Side-chain substitutions in a nanobody against arsenate reductase

The target is a bacterial arsenate reductase (glutaredoxin).

Target sequence: MEKMTVYQKPSCSTCRQVLTILREAKAKFETIDYTATPMSATTLRRLIKKLGVSPRDLLRTNEERYKKLELDKKDESDEELIKLMVVYPELIQRPIIEQGDRAILGRPPENVKTLL

Starting nanobody sequence: QLQLVESGGGLVQAGGSMRLSCAASGSIIGYAMGWHRQAPGKQRELVAAINGDVTLYDDSVKGRFTISRDNTKNTVYLQMNSLKVEDTAVYYCARISPFSDDETYWGQGTQVTVSS

Computed backbone of the complex, before any changes:
Amino acid sequence: MEKMTVYQKPSCSTCRQVLTILREAKAKFETIDYTATPMSATTLRRLIKKLGVSPRDLLRTNEERYKKLELDKKDESDEELIKLMVVYPELIQRPIIEQGDRAILGRPPENVKTLL
Amino acid sequence: QLQLVESGGGLVQAGGSMRLSCAASGSIIGYAMGWHRQAPGKQRELVAAINGDVTLYDDSVKGRFTISRDNTKNTVYLQMNSLKVEDTAVYYCARISPFSDDETYWGQGTQVTVSS
Repeated sequence: MEKMTVYQKPSCSTCRQVLTILREAKAKFETIDYTATPMSATTLRRLIKKLGVSPRDLLRTNEERYKKLELDKKDESDEELIKLMVVYPELIQRPIIEQGDRAILGRPPENVKTLL
Repeated sequence: QLQLVESGGGLVQAGGSMRLSCAASGSIIGYAMGWHRQAPGKQRELVAAINGDVTLYDDSVKGRFTISRDNTKNTVYLQMNSLKVEDTAVYYCARISPFSDDETYWGQGTQVTVSS
């Protein structure tokens, strides 16, 4: 079983729930706090490709930043959204679990079981 | 406590150019840095941001303004070309927090006035 990488924010309760599932399953994983180790545009593009989503699908729409930038009213390009997520990482939906050629969004947290 | 000091502001005629500098008292490596502006009676708004090799610009300044940084001097620059009266504002340098705006470090601001 390939090692998982969990892109997460430590204060996020959904992130903690995913990590609990992985520990109880005795999975091999590492964590990246992308608010302490900034997510590069290259990494974000790789994750989006593996997730099979658009950059807009990865936005956290309940964030104050999303509202202040009025992202619900703007038709920003995929490239612009990626740049926004790099500059404002609180906009990135989390946790993201990468394993080999696959990635999943751990929402709900039980989704991580598809990688076990 | 990180201090950010802006310089280079002043009076300029429309169509002119101006370069703003922001000197940081500590390292800016690994942080997103931004230039924001606040016109009288308006909210402070992002003008440009830089994180690593990613640059982001407000639509109103694309093609006219260029953000850059010199990490060895802990300095961020804003080159402003083809200035318009609408660019008149106080310009603030910021070290953008990956967590929340209340953890963002702000400079004191420098006035830019564009006359017709």

All structures and binding effects described here are computed, and none is measured in the laboratory.

The first step is N51→K in the binder's CDR2 (numbering is sequential along each chain), and predicted binding improves. Asparagine rests against target V86 and hydrogen-bonds to its backbone. Lysine does both and also reaches target V87, although binder P98 loses contact with target T35. The longer hydrocarbon stem probably suits these valines. This variant becomes the current lead.

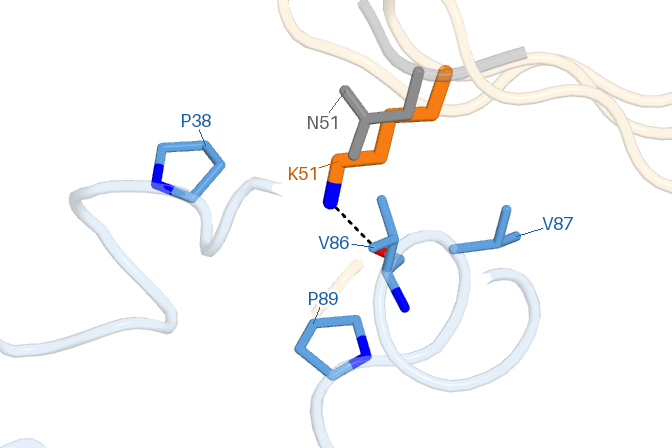
N51→K near target P38, V86, V87 and P89, with the old side chain gray, the new one orange and target residues blue. Throughout, dashed lines are the polar contacts of just the one model drawn; the text follows the consensus of the predictions, so the two can differ.

The substitution A32→I, in CDR1, seems to hurt predicted binding badly. Alanine only grazes target V87, and with isoleucine the complex cannot be modelled reliably. There may be too little room for a branched side chain.

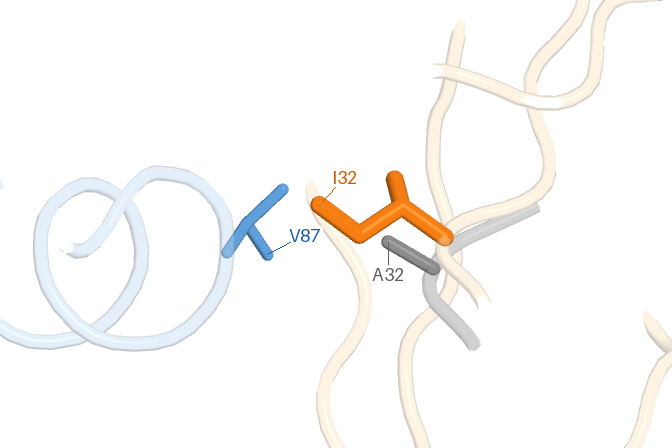
A32→I beside target V87.

In CDR2, V54→G is predicted to make the nanobody bind far worse. Valine lies against target K83 and V86, while the glycine variant has no dependable placement. Removing the side chain plausibly gives up nonpolar contact and loosens the loop.

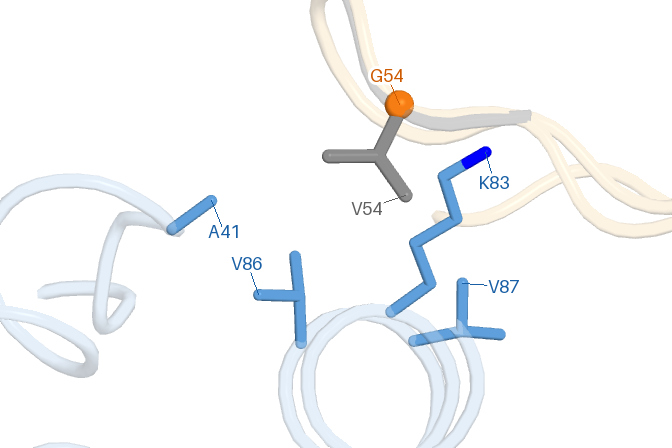
V54→G, laid onto the earlier design's pose, with target A41, K83, V86 and V87.

S97→E, in CDR3, is expected to render the binder much more potent than the current lead. Serine has no lasting contact, and glutamate only brushes target R65. Elsewhere, binder T55 gains a backbone hydrogen bond to target K83, and binder F99 gains packing against target Y34 and P89. A negative charge near arginine may help, as may a better-seated loop, but the direct contact hardly explains so large a gain. The substitution is carried forward.

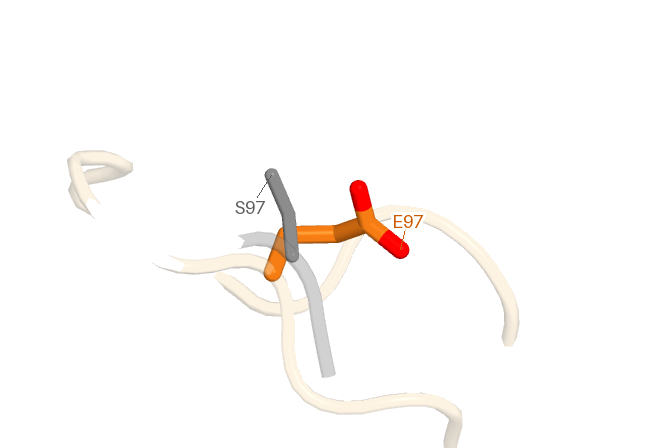
S97→E, with no target residue close enough to be drawn.

With A32→V in CDR1, the modelled interface is likely far worse than that of the current lead. Valine presses on target V87 more fully than alanine does, but binder A49 loses that same partner, and binder T55 loses its hydrogen bond to target K83. The added bulk appears to make one contact by displacing others.

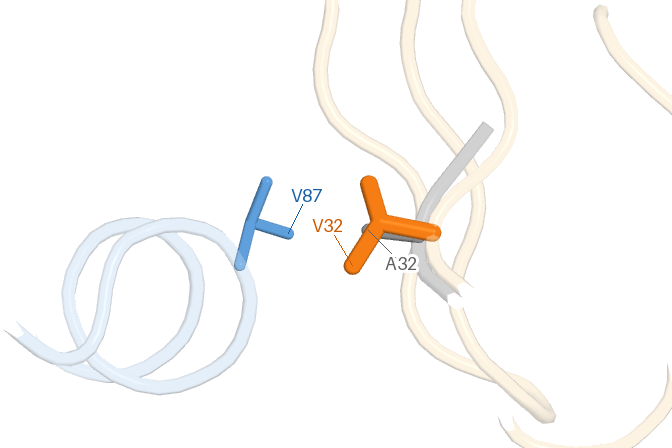
A32→V beside target V87.

The next step, A32→F, sends predicted binding sharply downward. Alanine's light touch on target V87 gives way to a complex too uncertain to interpret. As with valine and isoleucine, crowding is the likely cause.

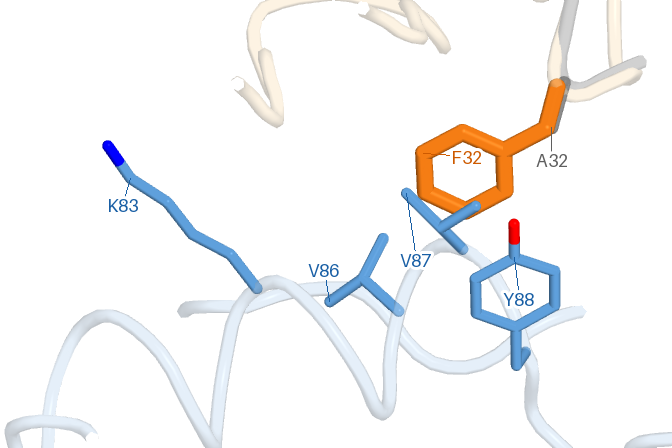
A32→F, laid onto the earlier design's pose, with target K83, V86, V87 and Y88.

After K51→F in CDR2, predicted binding deteriorates greatly. In the current lead, lysine lies against target P38 and V86 and hydrogen-bonds to the V86 backbone. The variant yields no trustworthy structure, perhaps because a rigid ring can neither bend to this surface nor donate a hydrogen bond.

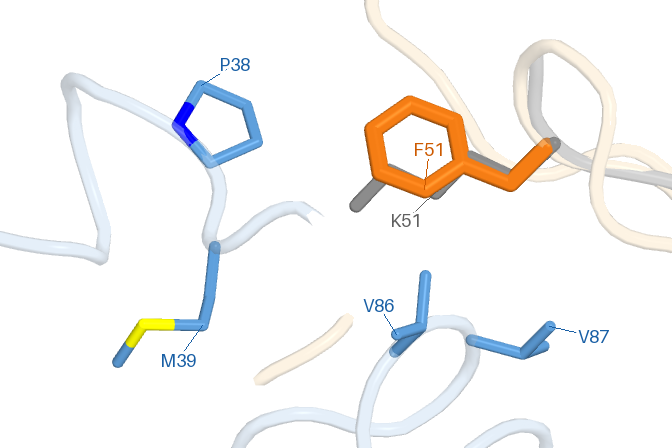
K51→F with target P38, M39, V86 and V87.

A49→W, also in CDR2, seems to do severe harm to computed binding. The alanine methyl group sits against target V87, and no convincing arrangement emerges with tryptophan. A space that fits a methyl group probably cannot hold an indole ring.

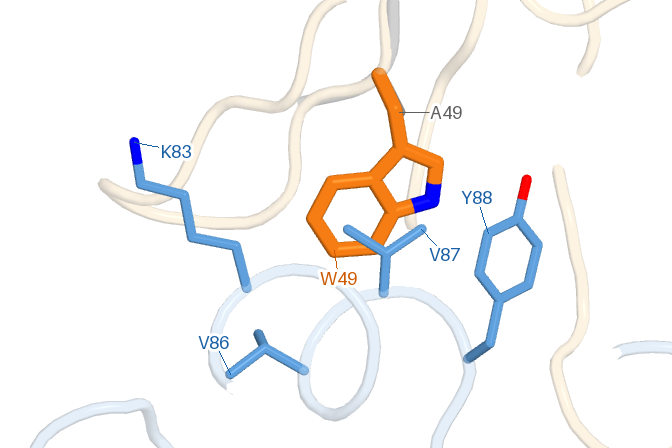
A49→W, laid onto the earlier design's pose, with target K83, V86, V87 and Y88.

In CDR3, F99→R is expected to make the nanobody bind much worse. Phenylalanine nestles among target K9, Y34, T35, P89 and E90, with a backbone hydrogen bond to E90. Arginine retains only a glancing contact with T35, and new packing of binder L56 against target K83 and V87 does not compensate. This patch seems to prefer a flat, nonpolar ring to a flexible, charged chain.

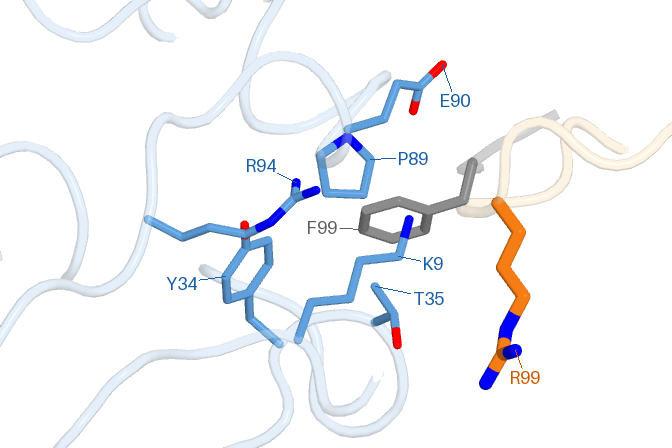
F99→R with target K9, Y34, T35, P89, E90 and R94.

A32→I is tried again, now alongside binder E97, and is predicted to leave the binder far less potent. Alanine still just reaches target V87, and the isoleucine variant again cannot be placed reliably. The change in CDR3 apparently makes no extra room in CDR1.

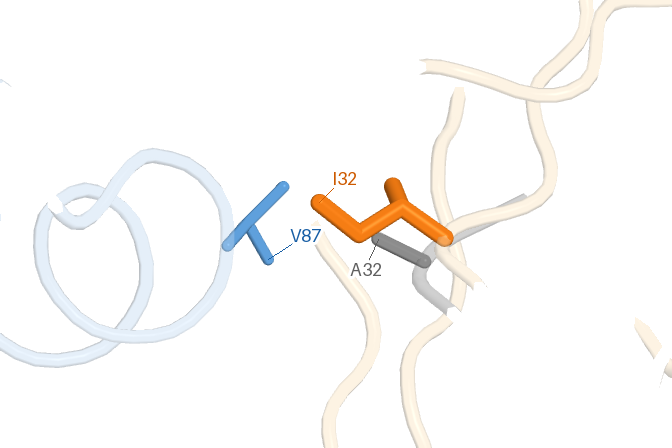
A32→I beside target V87.

For I96→P in CDR3, the computed interface is likely worse than that of the current lead. Isoleucine touches target V87 and Y88, whereas proline keeps only Y88. Binder A49 also loses target V87, although binder L46 gains target L69 and binder L56 gains target K83 and V87. Proline's shorter reach and constrained backbone may shift how the nanobody sits.

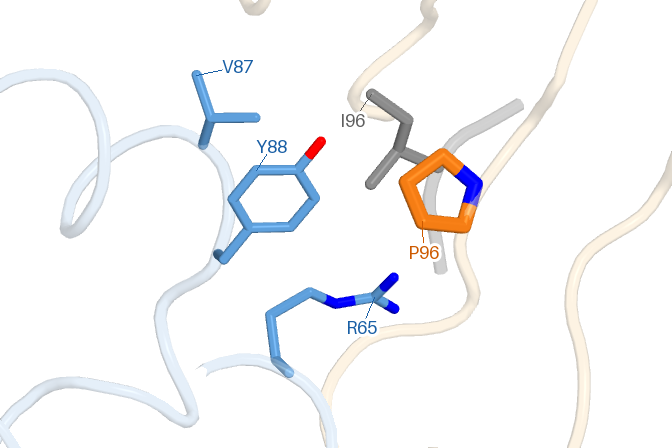
I96→P with target R65, V87 and Y88.

P98→V, in the same loop, moves predicted binding steeply downward. Proline rests on target P89, and valine adds target Y88 and E90, while binder L56 gains target K83 and V87. An unfavorable approach of binder D59 to target E76 also disappears. However, binder A49 parts from target V87, and binder T55 loses its hydrogen bond to target K83. These mixed changes do not explain the size of the loss. Proline's rigidity may be what holds CDR3 in shape.

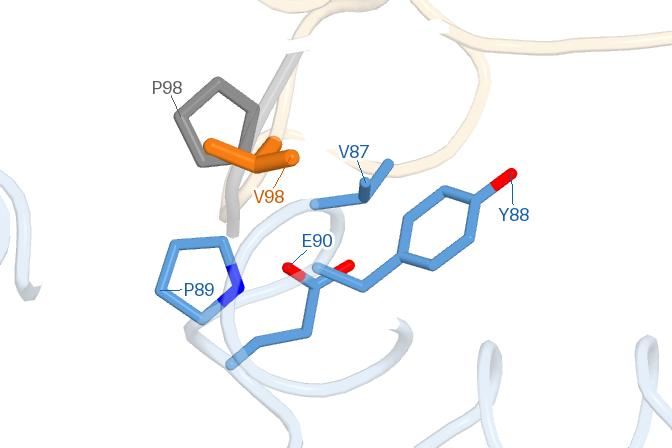
P98→V with target V87, Y88, P89 and E90.

After L56→V in CDR2, predicted binding improves. Leucine contacts only target L84 in the current lead, while valine meets K83, L84 and V87 along the target helix. Binder L46 gains target L69, and binder D58 and K62 form salt bridges with target K74 and E76, respectively. The cost is the contact of binder A49 with target V87 and the hydrogen bonds of binder K51 and T55. The shorter side chain may let this face settle more snugly, and the variant becomes the current lead.

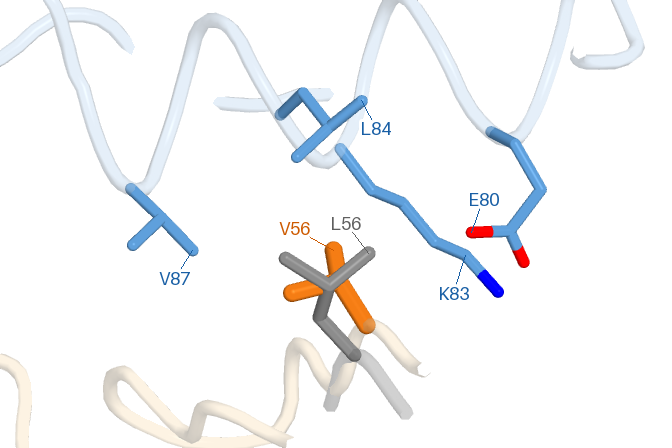
L56→V with target E80, K83, L84 and V87.

E97→I, in CDR3, seems to hurt modelled binding. Glutamate now has a backbone hydrogen bond with target R65, which isoleucine merely skims. A branched, nonpolar residue may disturb the loop, and it removes a charge that complements the arginine.

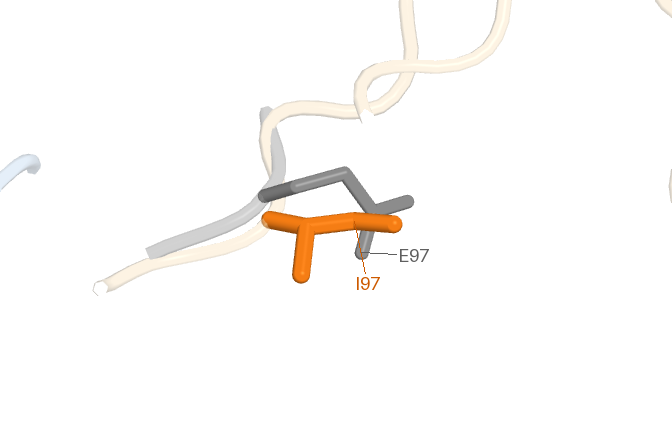
E97→I, with no target residue close enough to be drawn.

With G30→N in CDR1, the nanobody is predicted to bind about as well as before. Neither residue makes a persistent contact with the target. Binder K51 regains its hydrogen bond to the backbone of target V86 without evident benefit, and the current lead keeps glycine.

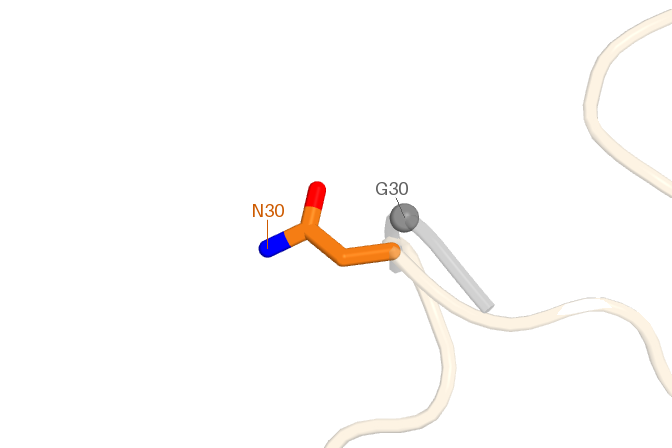
G30→N, with no target residue close enough to be drawn.

T104→D, in CDR3, is expected to render the binder less potent. Threonine has no stable partner, whereas aspartate forms a salt bridge with target R65, and binder K51 recovers its hydrogen bond to target V86. Yet binder E103 loses its own bridge to R65, and binder D101 loses a backbone hydrogen bond to target K68. The new acid appears to compete with its neighbor for the same arginine.

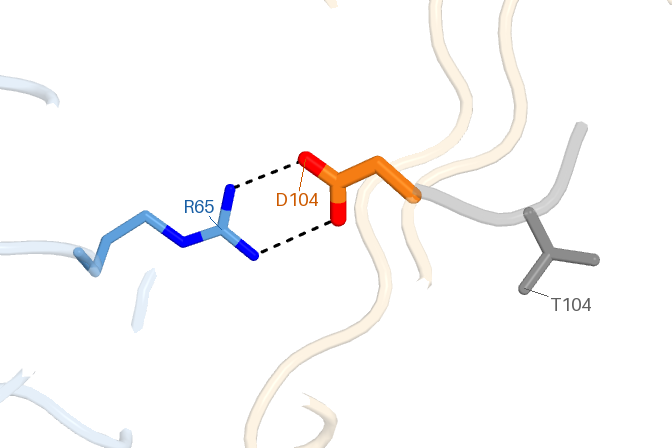
T104→D beside target R65.

The best design overall carries N51→K, S97→E and L56→V. Its interface is modelled with confidence, and it is predicted to bind far better than the starting nanobody.

Final sequence: QLQLVESGGGLVQAGGSMRLSCAASGSIIGYAMGWHRQAPGKQRELVAAIKGDVTVYDDSVKGRFTISRDNTKNTVYLQMNSLKVEDTAVYYCARIEPFSDDETYWGQGTQVTVSS

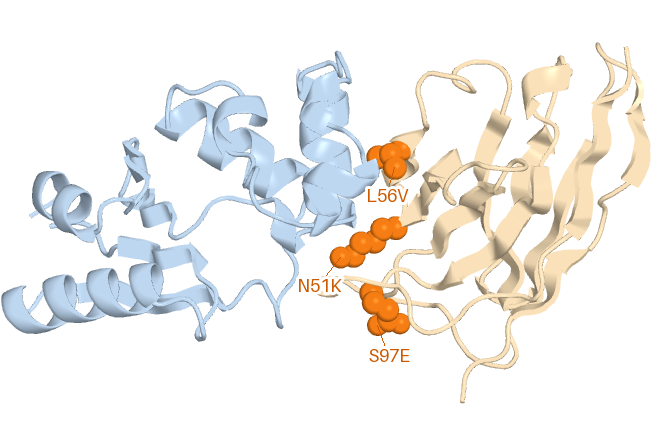
The final complex, with the target pale blue, the binder pale orange and the side chains that differ from the start as orange spheres.

Against the target helix bearing K83, L84, V86 and V87, the predictions favor compact valines at binder positions 54 and 56 and a long, flexible lysine at 51. In CDR3 they favor nonpolar I96 against target V87 and Y88, rigid P98 against target P89, and aromatic F99 in the patch around target Y34 and T35. Charge complements this packing: the binder's acidic E97, D101, D102 and E103 face target R65 and K68, while binder D58 and K62 pair with target K74 and E76.

The predictions argue against enlarging the binder's alanines at 32 and 49, placing a ring at 51, removing the side chain at 54, trading the ring at 99 for arginine, or adding another acid at 104. They also suggest judging each new contact by what it displaces elsewhere in the interface.